# Minibinder design against a Bradyrhizobium cupin domain-containing protein

The target is a cupin domain-containing protein from Bradyrhizobium.

Target sequence: LAAQPLWRDPDSGYRRRHASPPDAASGIEIIVVDLPAGARVSYSPWGRNAFTQQLLMLVGAVCVHIDAKTVRLRDGDCLDFDVMRAVTFENETKQDARYVIITRRGTSYGKM

Starting binder: SEVRAAMRQVRDLLAEGKPASPKMGDALSRLRFLRADLREEGDEELAAEIQRVIEEALAEVREYRRRQ

This is the structural model for those sequences.
């Protein structure tokens, strides 16, 4: 746990902290994210349909943009979303946001 | 392929000089998940290729952090 890397953008203060052990047998990864006021980040699709993600909102508020859809989340909200689409996380507020991303690896064989 | 695209993303981030950024953290997570799937499928050769890319990236991140 203490050896898990903290990935940060020094210019913006955006951070991802890998809270779970790497390569856990459970196939679960837990990442704590700090998304500063006014920040936005985008991620490409994962490309495999066996992965699932949930976002649990802890502090502040975040908009999640998937395709043409926007979901607004605040303290305690949880979003289960499809990793096969590009996603943008945006904090339009004046308060720093903190949320958890939980990723679960599937065990199915699929085409690549 | 999806796997090779993911490995290329890691190498692109290294070339951009942002080895400790949150995008690298995400890219490495994706590679670890892909590696686990490939090992379960019995594709040890491609899984080993992913492992080498991960090791190279982490070595670069360690060096970058040491120099900071």
């Amino acid at each position: 746990l203490a050896a898990q890397p903290l990935w940060r953008d020094p210019d913006s203060g955006y951070r991802r902290r890998h809270a779970s052990p790497p390569d856990a047998a459970s196939g679960i990864e837990i990442i704590v994210v700090d998304l500063p006021a006014g920040a936005r980040v985008s991620y490409s699709p994962w490309g495999r349909n066996a992965f699932t993600q949930q976002l649990l909102m802890l502090v502040g508020a975040v908009c999640v943009h998937i395709d043409a859809k926007t979901v607004r989340l605040r303290d305690g909200d949880c979003l289960d979303f499809d990793v096969m689409r590009a996603v943008t996380f945006e904090n339009e507020t004046k308060q720093d946001a903190r949320y958890v991303i939980i990723t679960r690896r599937g065990t199915s064989y699929g085409k690549m | 392929s999806e796997v090779r695209a993911a490995m290329r993303q890691v190498r692109d981030l290294l070339a951009e000089g942002k080895p400790a950024s949150p995008k690298m953290g995400d890219a490495l997570s994706r590679l670890r998940f892909l590696r686990a799937d490939l090992r379960e499928e019995g594709d040890e050769e491609l899984a080993a290729e992913i492992q080498r890319v991960i090791e190279e990236a982490l070595a670069e991140v360690r060096e970058y952090r040491r120099r900071q």

All structures and outcomes described here come from computational prediction, not measurement, and real binding may differ.

## Design 1

Phe33, which lies on the binder's second helix against target Glu29, Phe51, Thr103 and Arg105, is mutated to Leu. This mutation is predicted to reduce affinity, so the starting design remains the incumbent, the best design so far. The variant cannot be placed reliably on the target. In this background, the smaller side chain may cover the patch too poorly.

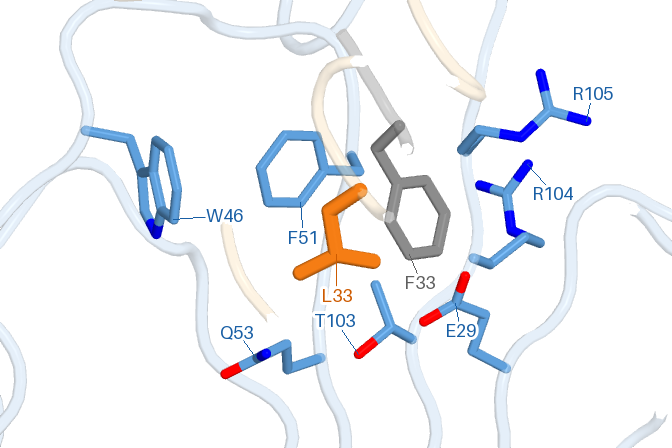
Phe33 to Leu near target Glu29, Phe51, Thr103 and Arg105, with the old side chain gray, the new one orange and target residues blue. These views use one predicted model apiece and draw its polar contacts as dashes; the description keeps to bonds found in a majority of the models.

## Design 2

Helix 2 receives Asp26 to Arg, Leu28 to Ile, Arg30 to His and Glu40 to Asp. Asp26 and Glu40 form salt bridges with target Arg16 and Arg105 respectively, Leu28 contacts target Trp7, and Arg30 engages target Ser44 and Trp46.

With these swaps the binder is expected to be stronger, and it becomes the incumbent. Arg26 lies along target Arg16, Tyr43 and Trp46 and hydrogen-bonds to the Ser44 backbone, while His30 bonds to the target's Trp46 backbone. Ile28 and Asp40 keep their predecessors' partners, and binder Ser29 gains a bond to target Arg16. A closer fit around the target's Trp46 loop may explain the gain, though no mutation is isolated.

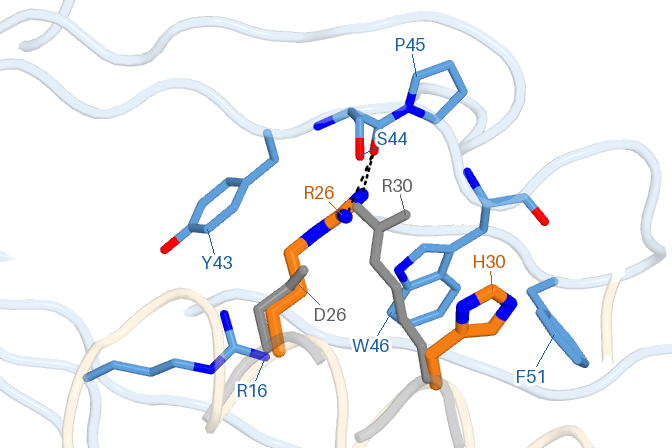
Asp26 to Arg and Arg30 to His beside target Arg16, Tyr43, Ser44 and Trp46.

## Design 3

The mutations are Ile28 to Tyr, Leu34 to Phe and Arg35 to Ala. Ile28 rests on target Trp7, Leu34 grazes target Phe51, and Arg35 pairs with target Asp23. The variant shows greatly reduced predicted binding and is discarded. No dependable arrangement emerges, possibly because the rings crowd the interface while a salt bridge is removed.

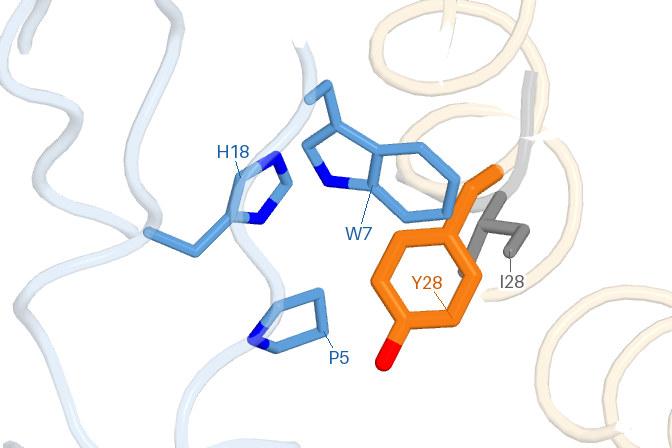
Ile28 to Tyr near target Pro5, Trp7 and His18.

## Design 4

Phe33 to Tyr adds a hydroxyl to the ring contacting target Glu29, Trp46, Phe51, Thr103 and Arg105. The variant behaves as a compromised binder in the model, and the incumbent stands. Tyr33 keeps those contacts and hydrogen-bonds to the target backbone at Gly27 and Glu29, but binder Ser29 loses its bond to target Arg16. The new bonds may not repay the cost of burying a polar group.

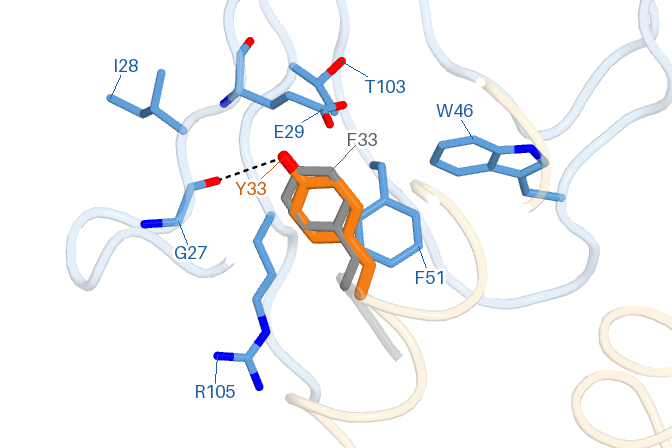
Phe33 to Tyr among target Gly27, Glu29, Trp46, Phe51 and Arg105.

## Design 5

This design combines Ala20 to Gly, Ser21 to Val, Arg26 to Tyr and Phe33 to Ala. In the binder's loop, Ala20 makes a backbone bond with target Arg8 and Ser21 skims target Trp7 and Arg8. Arg26 and Phe33 flank target Trp46.

Together, the mutations appear to disfavor predicted binding and are dropped. The loop contacts persist and Tyr26 hydrogen-bonds to target Ser44 and Trp46, but Ala33 reaches only target Phe51. Lost nonpolar packing at position 33 is a plausible, though not isolated, cause.

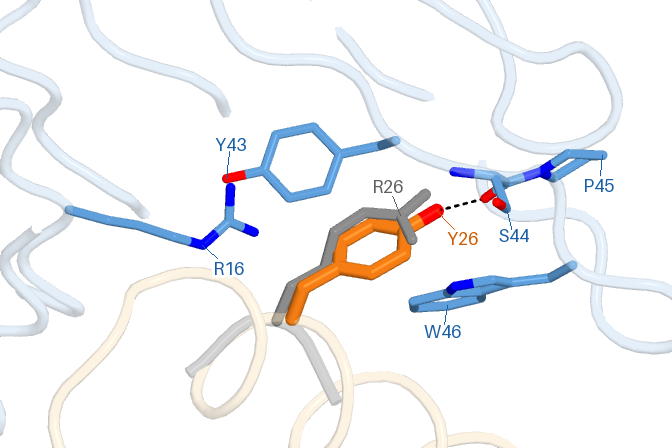
Arg26 to Tyr beside target Arg16, Tyr43, Ser44 and Trp46.

## Design 6

Binder Ser29, which hydrogen-bonds to target Arg16 and Glu29 and touches target Trp46, is mutated to Trp. The variant's predicted grip is far looser than the incumbent's, and it is rejected. The indole contacts a broad area, including target His18, Ile31 and Phe51, but binder Phe33 loses target Trp46 and Thr103, and His30 loses its bond to the target backbone. The bulky ring probably displaces its neighbors from a site suited to a small polar residue.

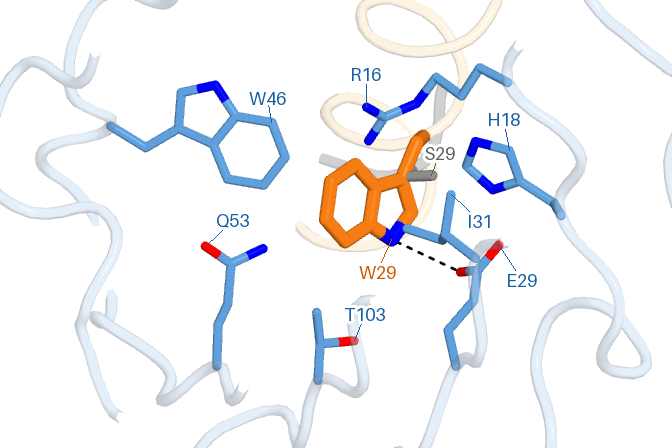
Ser29 to Trp among target Arg16, His18, Glu29, Ile31 and Trp46.

## Design 7

The mutations are Met24 to Tyr, Gly25 to Phe, Ile28 to Trp and Arg65 to Leu. Met24 and Ile28 contact target Trp7, Gly25 lies close to it, and Arg65, on helix 3, bonds to the target's Leu6 backbone. Incorporating them is expected to reduce affinity sharply, so none is kept. The binding mode becomes uncertain, perhaps because the added rings cannot all fit around target Trp7.

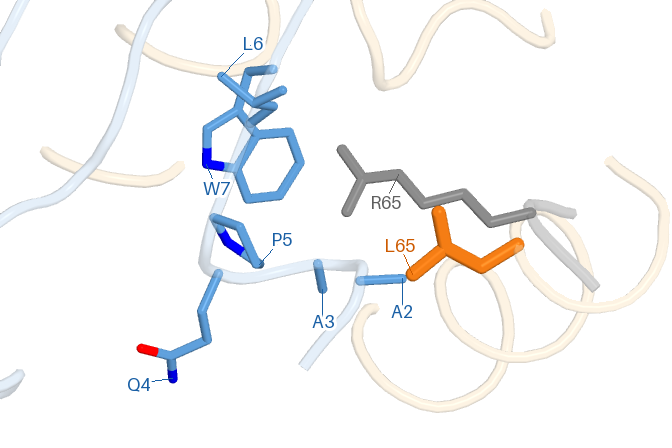
Arg65 to Leu near target Pro5, Leu6 and Trp7, with the variant laid onto the earlier design's pose.

## Design 8

Lys23 to Tyr, Met24 to Phe and Gly25 to Tyr alter the start of helix 2. Lys23 brushes target Ser42, Met24 contacts target Trp7, and Gly25 just reaches target Trp7, Arg16 and His18. With these swaps the binder ends up much weaker in the prediction, and the incumbent is retained. No trustworthy complex forms. As in design 7, a ring replacing Gly25 may hold the helix away from the target.

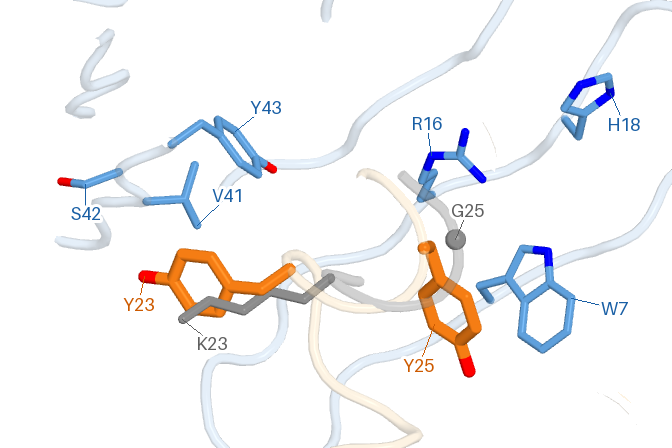
Gly25 to Tyr and Lys23 to Tyr near target Trp7, Arg16, His18 and Ser42.

## Design 9

This design carries Gly25 to Ala, Asp37 to Ile and Arg65 to Glu. Gly25 sits near target Trp7, Asp37 forms a salt bridge with target Arg105, and Arg65 bonds to the target's Leu6 backbone.

The variant shows essentially unchanged predicted binding and is not adopted. Ala25 contacts target Trp7, Ile37 settles against target Phe51, Arg105 and Tyr109, and Glu65 preserves the backbone bond. The added packing may offset the loss of the salt bridge and of the bond from binder Ser29 to target Arg16.

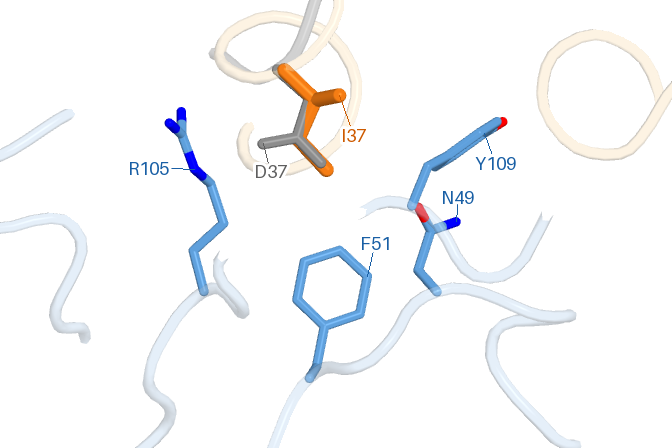
Asp37 to Ile near target Phe51, Arg105 and Tyr109.

## Design 10

The mutations are Glu2 to Arg, Ser29 to Phe and Ala36 to Gly. Glu2, on helix 1, touches target Gly47, Ser29 bonds to target Arg16 and Glu29, and Ala36 lies against target Arg105. The variant is modelled as a severely compromised binder and is set aside. Its position on the target is unresolved. Design 6 makes the ring at position 29 the leading suspect, although glycine may also destabilize the helix.

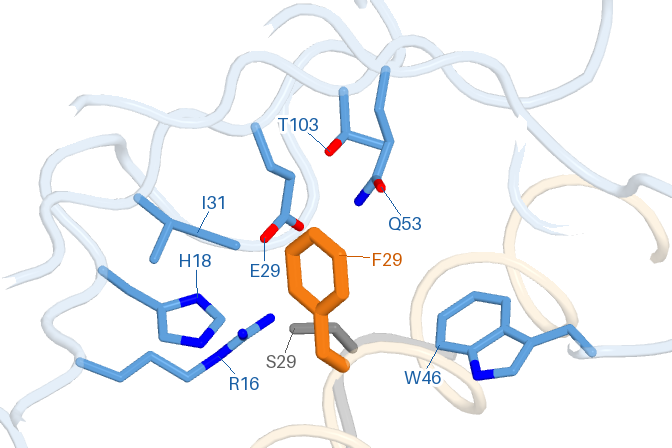
Ser29 to Phe among target Arg16, His18, Glu29 and Trp46.

## Design 11

Leu14 to Ile and Arg39 to Leu change residues without lasting target contacts, while Arg26 to Asp replaces one that engages target Arg16, Tyr43, Ser44 and Trp46. Taken together, they appear binding-neutral in the model, leaving the incumbent in place. Asp26 regains its salt bridge with target Arg16, contacts target Tyr43 and bonds to target Trp46. Either charge seems to find partners here, so Arg26 may not have driven the gain in design 2.

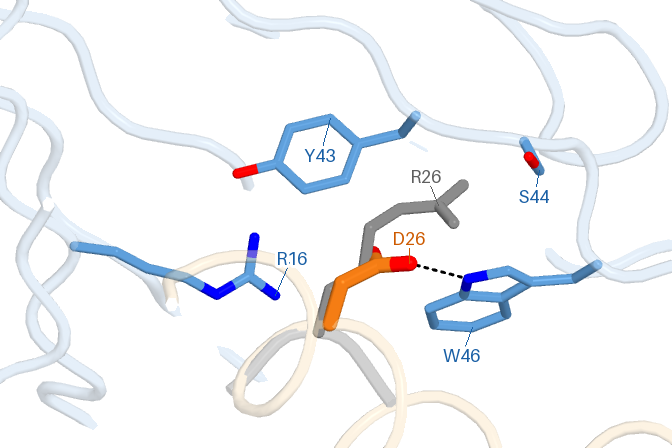
Arg26 to Asp beside target Arg16, Tyr43 and Trp46.

## Design 12

This design combines Gly25 to Ala, Asp40 to Glu and Glu44 to Phe. Gly25 lies near target Trp7, Asp40 pairs with target Arg105, and Glu44, on helix 3, has no stable target partner.

The variant's computed grip is looser, and it is not retained. Ala25 touches target Trp7, Glu40 keeps the salt bridge, and Phe44 stays off the interface. Binder Ser29 loses its bond to target Arg16, but this also happens in the neutral design 9, so the contacts do not explain the decline.

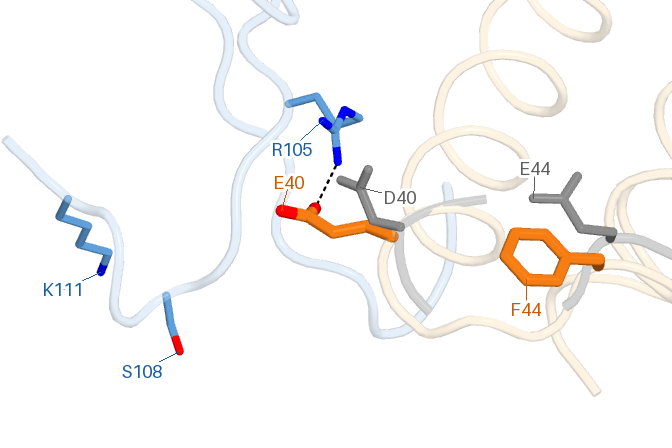
Asp40 to Glu and Glu44 to Phe, shown with target Arg105, Ser108 and Lys111.

## Design 13

The mutations are Phe33 to Leu, Tyr64 to Trp and Arg65 to Asn. Phe33 covers the patch around target Phe51, Tyr64 makes no persistent target contact, and Arg65 bonds to the target's Leu6 backbone. Incorporating them is predicted to boost affinity, and this design becomes the incumbent.

Leu33 contacts target Trp46, Phe51, Thr103 and Arg105, Asn65 retains the backbone bond, and Trp64 has no steady partner here. Binder Gly25 and Arg32 gain hydrogen bonds to target His18, suggesting that helix 2 reseats slightly. Since Leu33 alone fares worse in design 1, its value probably depends on the accompanying or inherited mutations.

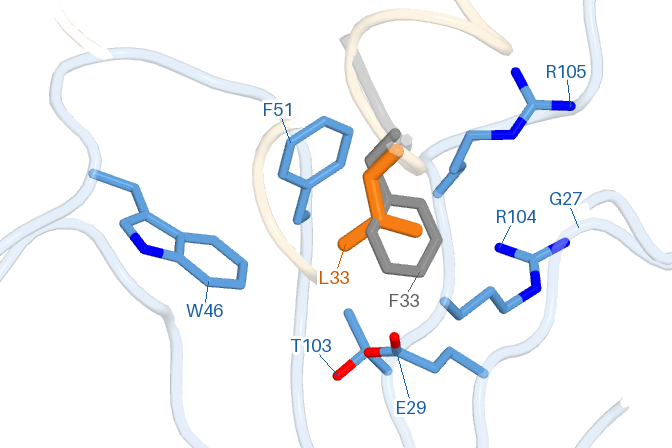
Phe33 to Leu among target Trp46, Phe51, Thr103 and Arg105.

## Design 14

Val61, on helix 3 against target Pro5 and Trp7, is mutated to Leu. With this swap the binder is expected to be stronger, giving a new incumbent. Leu61 stays on target Trp7, and the binder's Gly25 backbone gains a bond to target Arg16, although some peripheral contacts with target Gln4 and Arg8 disappear. Leucine may fit the indole better, and it also favors helices more than valine does.

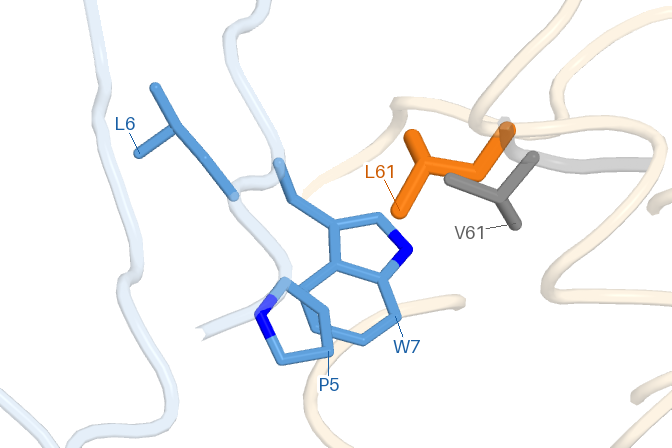
Val61 to Leu beside target Pro5, Leu6 and Trp7.

## Design 15

Val3 to Thr and Ala6 to Val alter helix 1 residues that lack steady target contacts, and Met24 to His replaces a residue resting on target Trp7. The variant shows improved predicted binding, and all three mutations pass into the incumbent. His24 keeps the packing and adds a hydrogen bond to target Trp7, while Thr3 and Val6 remain off the interface. That bond is the most visible explanation, but indirect effects from helix 1 cannot be excluded.

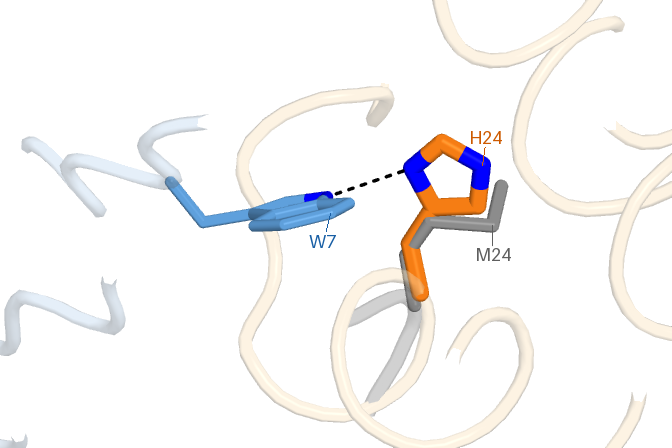
Met24 to His beside target Trp7.

## Design 16

The mutations are Ser29 to Lys, Arg32 to Leu, Ala36 to Met and Leu58 to Tyr. Ser29 bonds to target Arg16, His18 and Glu29, and Arg32 to target His18. Ala36 contacts target Arg105, and Leu58 contacts target Pro5 and Trp7.

The variant behaves as a heavily compromised binder in the prediction and is rejected. The model finds no convincing placement. Lys29 would put bulk and positive charge beside target Arg16, and Leu32 cannot replace arginine's hydrogen bond, but their separate effects are unknown.

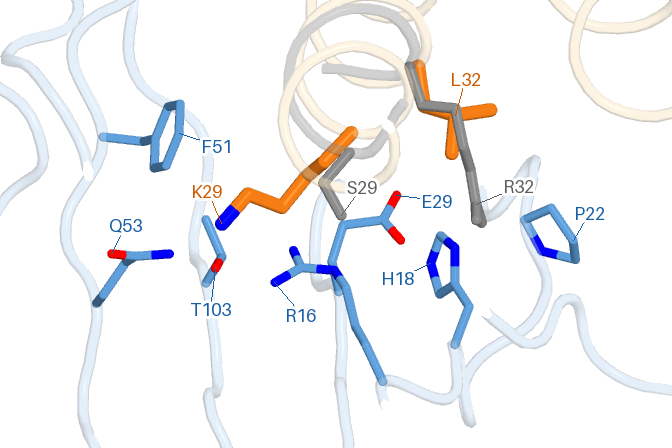
Ser29 to Lys and Arg32 to Leu near target Arg16, His18 and Glu29.

## Design 17

This design carries Arg4 to Glu, Leu33 to Phe, Ala36 to Leu and Leu38 to Ala. Leu33 lies against target Trp46, Phe51, Thr103 and Arg105, Ala36 also touches target Arg105, and the other two have no regular target partner.

Together they appear to disfavor predicted binding strongly, and the incumbent holds. Phe33 contacts target Gly27 and Glu29 instead of Trp46, and Leu36 stays on target Arg105. Binder Arg26 also loses target Trp46, and Ser29 loses target His18. The larger side chains may shift helix 2, or Ala38 may weaken the binder's fold.

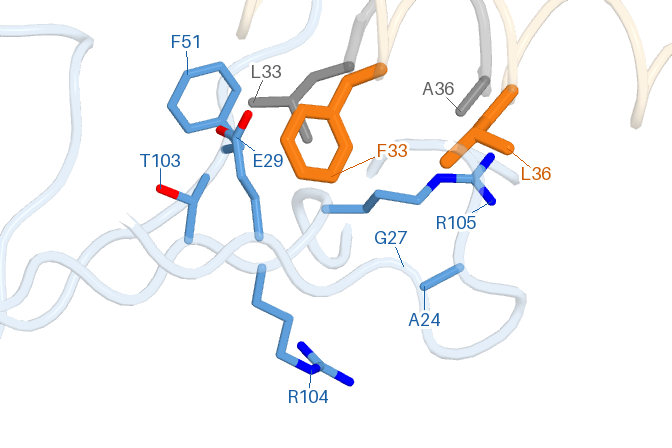
Leu33 to Phe and Ala36 to Leu near target Glu29, Phe51 and Arg105.

## Design 18

Lys23, which only skims target Ser42 and Tyr43, is mutated to Ala. The variant's predicted grip is about the same, so the incumbent is kept. Ala23 still brushes target Tyr43, and binder Leu61 and Arg62 pick up contacts with target Pro5. The lysine side chain probably contributes little at this edge.

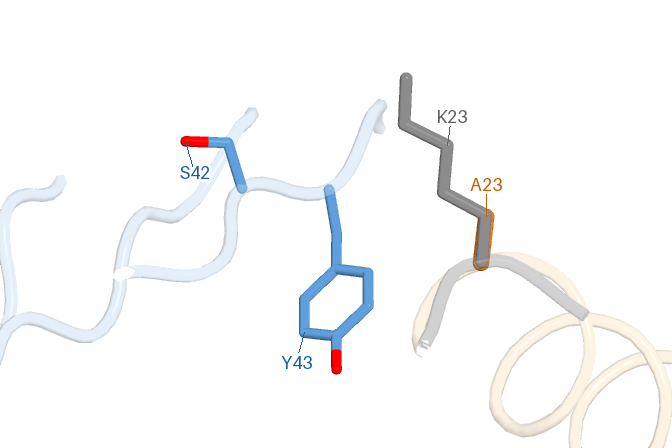
Lys23 to Ala beside target Ser42 and Tyr43.

## Design 19

Lys23 to Ala, near target Ser42 and Tyr43, is combined with Arg39 to Leu and Glu41 to Ala, which replace residues without sustained target contacts. Incorporating them is not expected to alter affinity appreciably, and they are not carried forward. Ala23 grazes target Tyr43 and the other two remain uninvolved, consistent with peripheral positions.

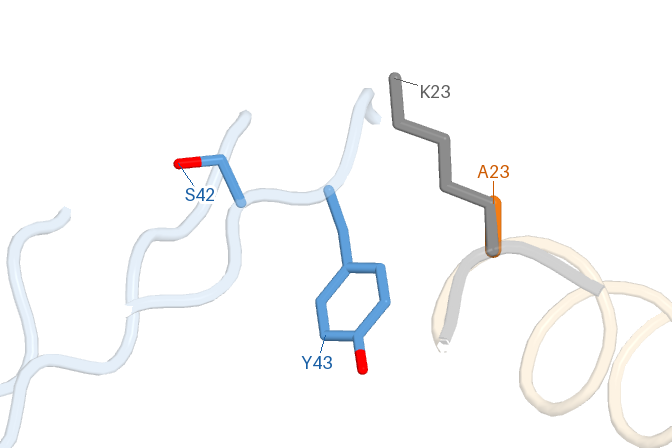
Lys23 to Ala near target Ser42 and Tyr43.

## Final design

Design 15 is the best overall, accumulating the mutations of designs 2, 13, 14 and 15. Its interface is modelled with confidence, and its predicted binding is far better than that of the starting design.

Final binder: SETRAVMRQVRDLLAEGKPASPKHGRAISHLRLLRADLRDEGDEELAAEIQRVIEEALAELREWNRRQ

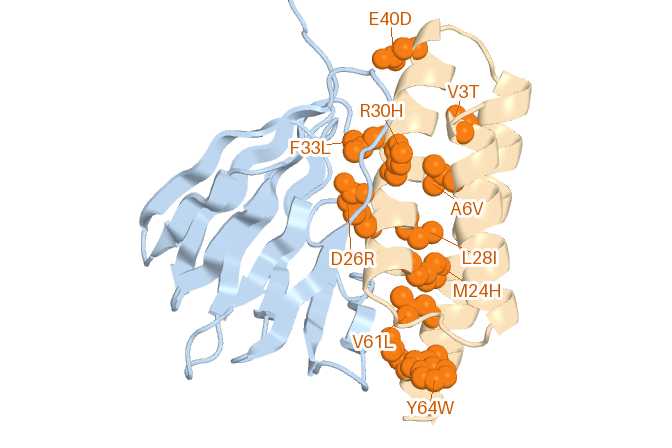
The final complex, with the target pale blue, the binder pale orange and side chains that differ from the start as orange spheres.

## What the predictions favor

The predictions favor an interface carried by helix 2 and supported by helix 3. Target Trp7 is best surrounded by binder Ile28, Leu58 and Leu61, with His24 adding a hydrogen bond. The polar patch of target Arg16, His18 and Glu29 suits small residues, Gly25 and Ser29, with binder Arg32 alongside. Binder Arg26 and His30 engage the target's Trp46 loop, although Asp also appears acceptable at 26.

Binder position 33 calls for a substantial nonpolar side chain against target Phe51, either Phe in the starting background or Leu in the final one. Target Arg105 is met by binder Asp37 and Asp40, though Ile at 37 is tolerated in combination. Position 65 reaches the target's Leu6 backbone with several polar side chains, and positions 23, 39 and 41 appear permissive.

The clearest thing to avoid is bulk at binder position 29. Tyr at 33 is also disfavored, as are combinations that place large aromatic rings at 25 or 28, even though the nearby target surface is itself aromatic.